Student: The target is a bacterial DUF4440 domain-containing protein: MFKKYLGAASVLLAIASPGLLPAHAADSTDAKNAALVAQLTKLSDDWDAAIVRKDKAAIEANMAEDFRQIDGDGDLETKTSFVNGLVSDKLEIDPYKVEDFEIRLYGNVALLSGRTKMTGRYDGKPFKLHYRYIDIYAQRDGKWQIVSVQISRIPQQ

The starting binder is: MIEIEDLSPAQRELYSLFGVIVEFYDEDDPDFDVDEFLDGDSSDTVSVYVYDEDSGEERLRRLPRR

Structures and outcomes here all come from a model's predictions, not from measurements.

What do the binder swaps S16D and S42D do?

Tutor: The modelled interface improves, and this mutant becomes the parent sequence. Both serines only graze the target. In a loop, Asp42 now rests against target Lys97 and hydrogen-bonds to the Val98 backbone. That may outweigh placing Asp16, in the first helix, near the target's like-charged Asp71 and Asp73.

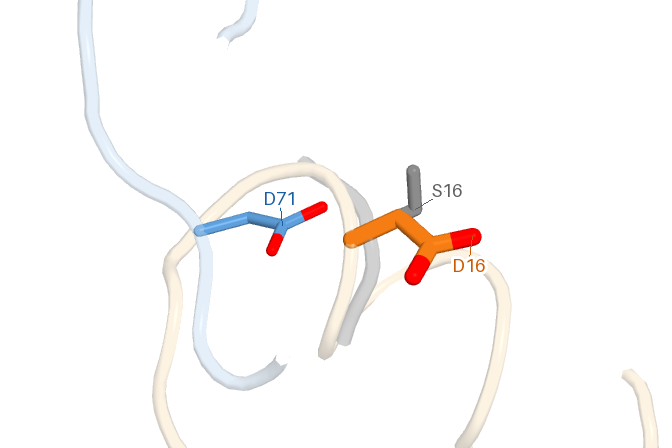
S16D beside target Asp71, with the old side chain gray, the new one orange and target residues blue. Only one of the repeated predictions is pictured each time, with dashes for its possible hydrogen bonds; the text follows the consensus of the predictions, so the two can differ.

Student: What about M1E, E27P, G40V and S47R?

Tutor: The calculation favors them, so all four stay. Glu1 gains a salt bridge to target Arg153, while first-strand Arg47 pairs with the target's acidic Asp100 and Glu102. Loop residue Val40 trades glycine's backbone bond for packing against target Lys97, Glu99 and Lys117. Pro27 gives up a bridge to target Arg121. No single swap can take the credit.

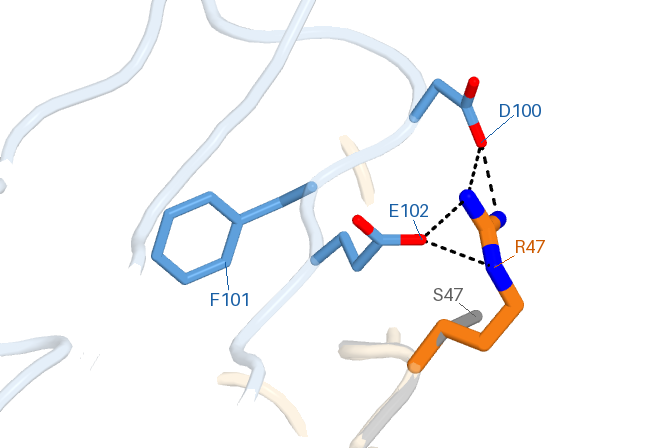
S47R with target Asp100, Phe101 and Glu102.

Student: And E13I, Y51M, R61L and L63Q?

Tutor: This mutant is less likely to bind, by the model, and is dropped. Ile13 cannot keep glutamate's hydrogen bond to target Tyr122. The binder's second strand loses a salt bridge to target Asp30 and nonpolar contact with Ala34 and Val37. Met51 preserves tyrosine's contacts.

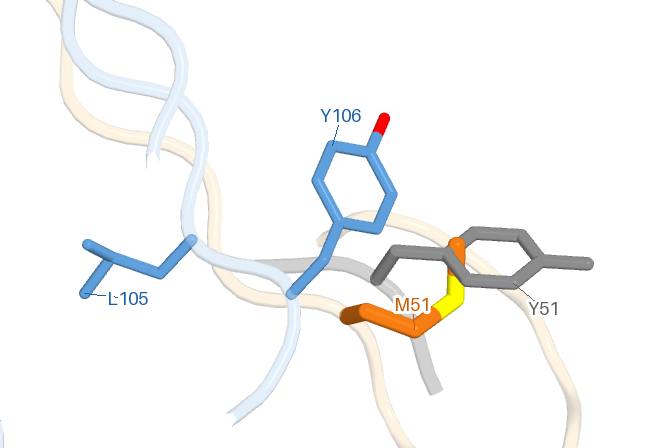
Y51M with target Leu105 and Tyr106.

Student: How do L17W, T45I and R61F fare?

Tutor: They improve the modelled interface and join the parent sequence. In the first helix, Trp17 spreads across target Phe82, Gly85, Leu86 and Leu91 and hydrogen-bonds to the Ser81 and Phe82 backbones. Its broad ring plausibly covers this nonpolar patch better than leucine. Ile45 and Phe61 make little contact.

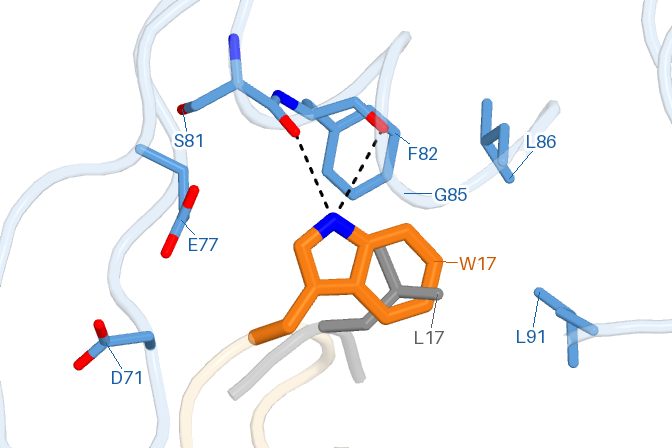
L17W with target Ser81, Phe82, Gly85, Leu86 and Leu91.

Student: What happens with Y15T and E23F?

Tutor: The modelled interface deteriorates sharply, so neither stays. Helix residue Thr15 loses tyrosine's packing and hydrogen bonds at target Gly72. Loop residue Phe23 keeps a backbone bond to target Lys128 and reaches Arg153, but its uncharged ring forfeits the Lys128 salt bridge. Either loss could matter.

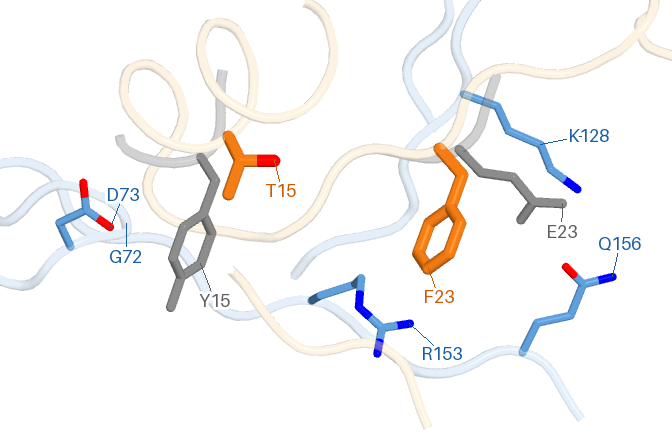
E23F and Y15T with target Gly72, Lys128 and Arg153.

Student: And V40S, V46I and Y49W?

Tutor: The calculation disfavors them, and the parent sequence stands. Ser40 and Trp49 gain hydrogen bonds to target Glu99 and Glu102 respectively, and Ile46 reaches target Thr41. However, Val40's packing disappears, and binder Asp42 and Ser43 lose bonds to target Val98, suggesting a less well seated loop.

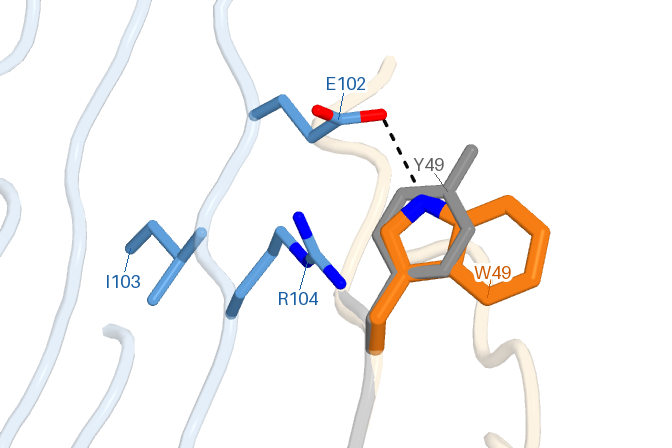
Y49W with target Glu102, Ile103 and Arg104.

Student: What do I21L and D41L do?

Tutor: Binding becomes far less likely, by the model, and both are discarded. In the parent sequence, these loop positions only brush the target, Ile21 near its Leu129 and Arg153, Asp41 near its Val98 and Glu99. The mutant cannot be placed reliably, so contacts don't explain the drop.

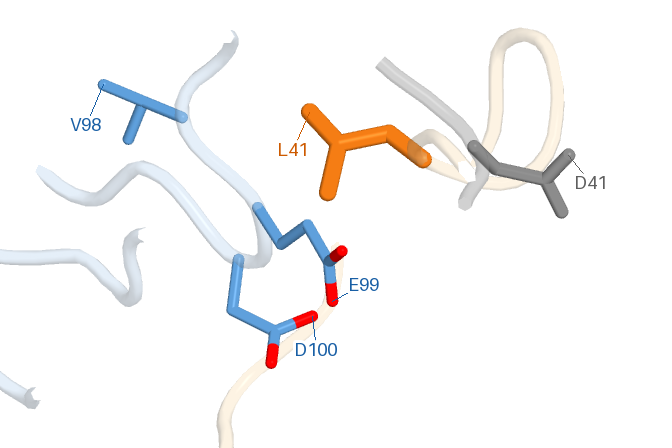
D41L with target Val98, Glu99 and Asp100.

Student: How about F18L, G19L and R47L?

Tutor: They are strongly disfavored and set aside. In the parent sequence, Phe18 lies against target Phe82, Leu129 and Ile151, and Arg47 pairs with target Glu102. Leucine cannot make that salt bridge, and Gly19 may supply flexibility where the helix ends. With no dependable placement for the mutant, these remain guesses.

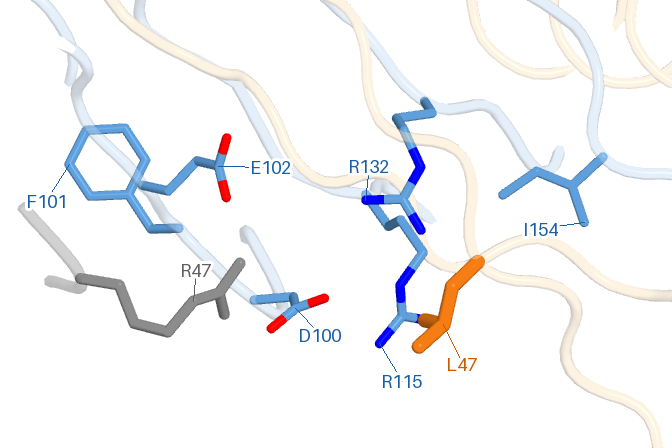
R47L, overlaid on the parent sequence's pose, near target Asp100, Phe101 and Glu102.

Student: What if F18L comes with L60H?

Tutor: The modelled interface improves, giving a new parent sequence. Leu18 keeps a backbone bond to target Gln69 and contact with Phe82 and Ile151, while position 60, in the second strand, stays off the interface. The contacts don't explain the gain, but F18L alone seems unlikely to have caused the previous drop.

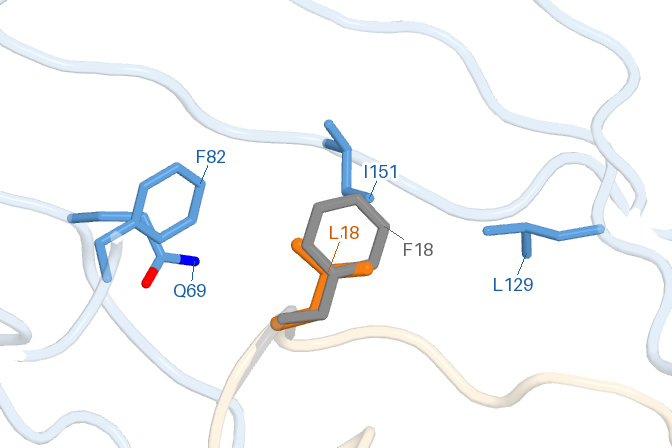
F18L with target Gln69, Phe82, Leu129 and Ile151.

Student: And W17L, D42S, R47S and D54E?

Tutor: This mutant is much less likely to bind, by the model, and is not kept. Three swaps undo earlier changes: Leu17 loses target Leu86 and Leu91, Ser42 the bond to target Val98, and Ser47 the bridge to target Glu102. These losses probably add up. Position 54 has no lasting contact either way.

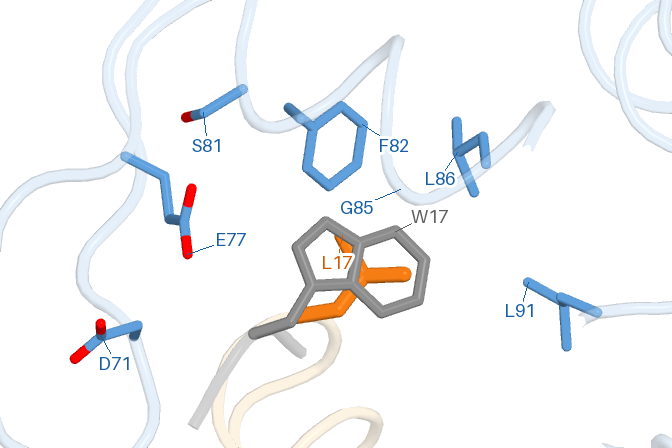
W17L with target Phe82, Gly85, Leu86 and Leu91.

Student: What comes of L14I and R59K?

Tutor: The calculation is about indifferent, so the parent sequence stays. In the helix, Ile14 meets target Tyr122 as leucine does. Second-strand Lys59 loses arginine's salt bridge to target Asp30, which suggests that pairing contributes little.

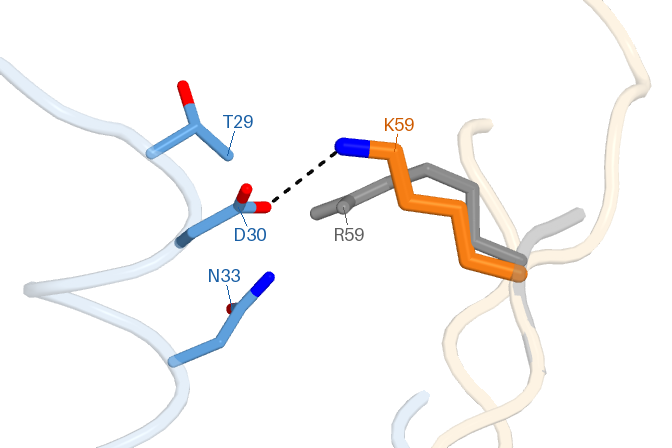
R59K with target Thr29, Asp30 and Asn33.

Student: How do W17Y and F37W compare?

Tutor: The modelled interface deteriorates, and both are dropped. Tyr17 touches target Gly85 and Tyr122 but leaves Phe82, Leu86 and Leu91, so an aromatic ring alone seems insufficient. In the second helix, Trp37 adds contact with target Leu129 and a backbone bond to Lys117, apparently without compensating.

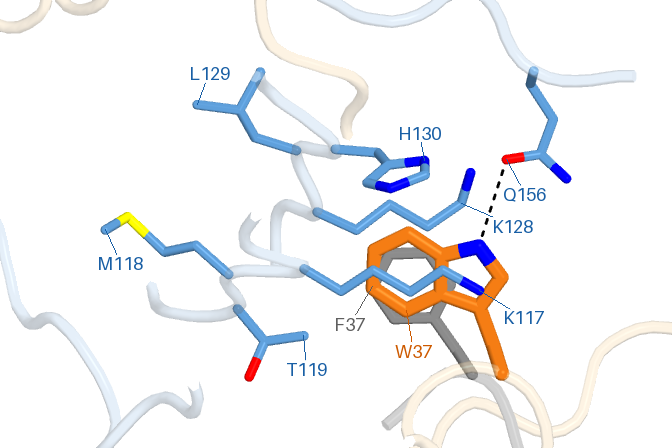
F37W with target Lys117, Thr119, Lys128 and Leu129.

Student: And L14I with D52N?

Tutor: Binding is about as likely as before, by the model, and neither is adopted. Ile14 again supplies a nonpolar neighbor for target Tyr122. Position 52, in the first strand, makes no stable contact with either side chain.

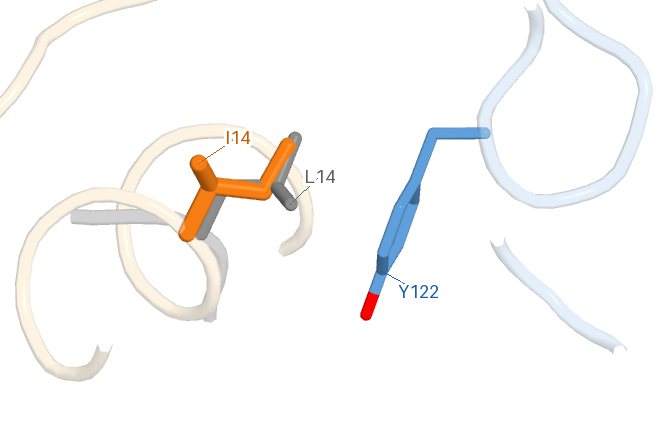
L14I with target Tyr122.

Student: What about D42A and R62E?

Tutor: The modelled interface holds level, leaving the parent sequence in place. Ala42 still leans on target Lys97 but loses the Val98 hydrogen bond, so that bond looks dispensable, despite its appearance in the first mutant. The charge reversal at 62 lies outside the interface.

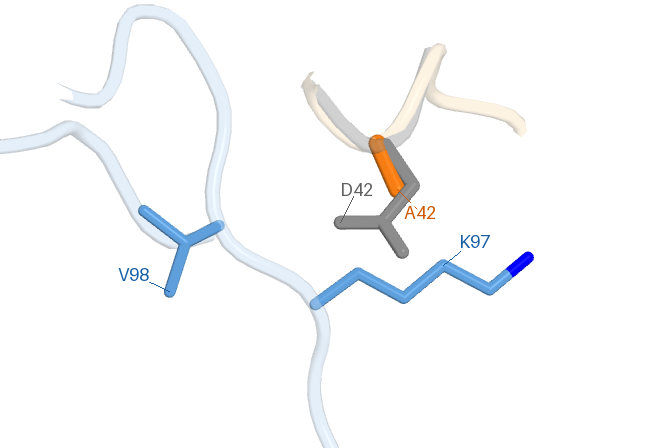
D42A with target Lys97 and Val98.

Student: What do L18K and Y25H do?

Tutor: The calculation heavily disfavors the pair, so it goes. Lys18 retains target Ile151 but loses Phe82 and Gln69, and nearby binder Arg12 and Tyr15 lose bonds too. Loop residue His25 keeps tyrosine's contacts with target Pro126 through Lys128. A charge in a nonpolar site is the likelier cause, though it isn't isolated.

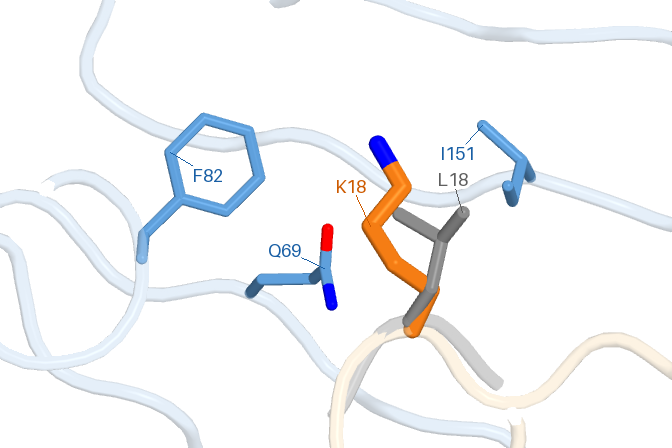
L18K with target Gln69, Phe82 and Ile151.

Student: And E13Q with D41R?

Tutor: Binding is less likely, by the model, and neither carries forward. Neutral Gln13 stays against target Tyr122 but loses the hydrogen bond to it and the salt bridge to Lys90. Binder Trp17 and Leu18 also shed packing. Arg41, like aspartate, hardly engages the target, so the helix losses offer the clearer explanation.

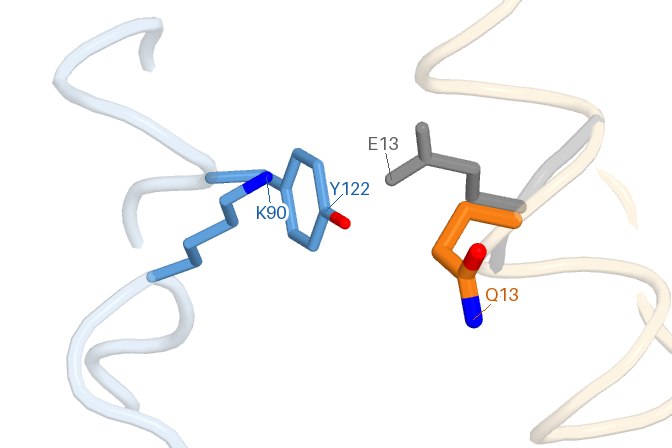
E13Q with target Lys90 and Tyr122.

Student: How about I21V, F32Y, Y49L and Y51H?

Tutor: Together they worsen the modelled interface and are left out. Val21, Tyr32 and His51 contact much the same residues as before. Leu49 keeps its strand's backbone bonds but shifts from target Glu102 toward Tyr106, while binder Glu58 loses its bridge to target Arg104. No single cause stands out.

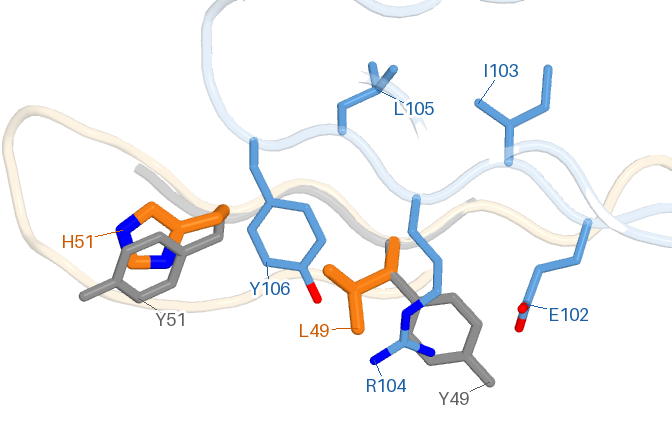
Y49L and Y51H with target Glu102 through Tyr106.

Student: What happens with W17L, L18F, Y49W and R62E?

Tutor: This mutant is disfavored by the calculation and discarded. Leu17 loses target Leu91 and the bond to the Phe82 backbone. Phe18 leaves target Gln69 and Phe82 for Met118, Phe127 and Leu129. Trp49 loses target Glu102, and Glu62 stays clear. Every mutant that removes Trp17 thus fares worse, though always alongside other swaps.

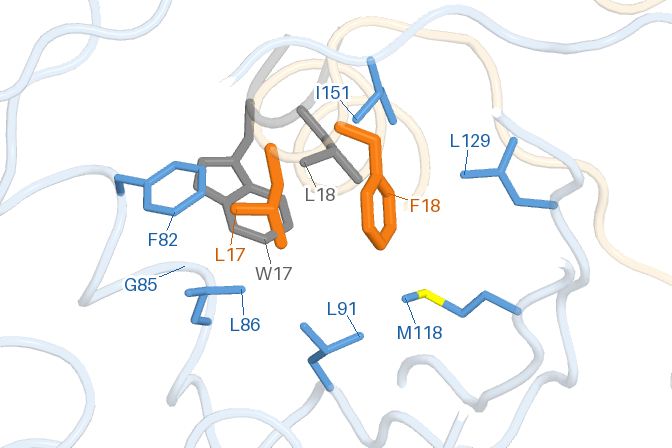
W17L and L18F with target Phe82, Leu86, Leu91, Met118, Leu129 and Ile151.

Student: And D16T with Y51F?

Tutor: The calculation shows no real preference, so the parent sequence remains. Thr16 replaces a like-charge encounter with hydrogen bonds to target Asp73 and Gly72, without evident benefit. Phe51 keeps the contacts with target Leu105 and Tyr106, suggesting that the binder's tyrosine hydroxyl is unnecessary.

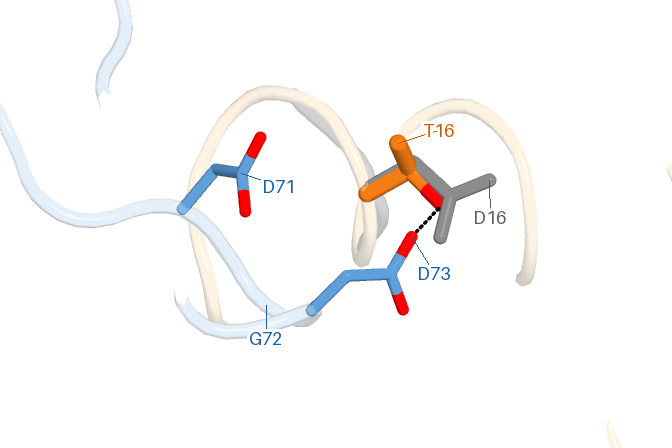
D16T with target Asp71, Gly72 and Asp73.

Student: Which design comes out best overall?

Tutor: The one carrying M1E, S16D, L17W, F18L, E27P, G40V, S42D, T45I, S47R, L60H and R61F. By the model, it is far more likely to bind than the starting binder, and its interface is confidently predicted.

Its sequence is: EIEIEDLSPAQRELYDWLGVIVEFYDPDDPDFDVDEFLDVDDSDIVRVYVYDEDSGEERHFRLPRR

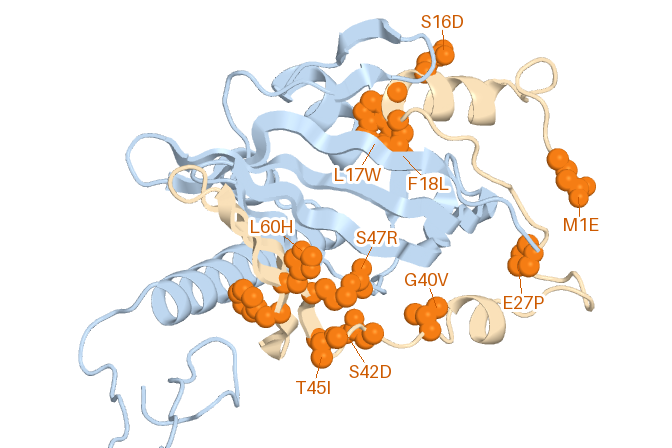
The final complex, with the target pale blue, the binder pale orange and side chains that differ from the start as orange spheres.

Student: So what does this target want from a binder?

Tutor: The swaps come in groups, so individual roles are inferred. In the first helix, the predictions favor tryptophan at 17 over target Phe82, Leu86 and Leu91, and a nonpolar residue such as leucine at 18 against target Phe82 and Ile151. They also favor glutamate at 13 for target Lys90 and Tyr122, and tyrosine at 15 for target Gly72.

In the loops, Glu23 complements target Lys128, and Val40 offers nonpolar surface to target Lys97 and Lys117. Binder residues 47, 49 and 51 pair backbone to backbone with target Phe101, Ile103 and Leu105. That strand does best with arginine at 47 beside target Glu102, tyrosine at 49, and tyrosine or phenylalanine at 51.

The predictions argue against shrinking binder Trp17, putting a charge at 18, or removing the charges at 13, 23 and 47. Gly19, Ile21 and Asp41 deserve caution despite their sparse contacts, while positions 14, 16, 52, 59 and 62 appear more forgiving.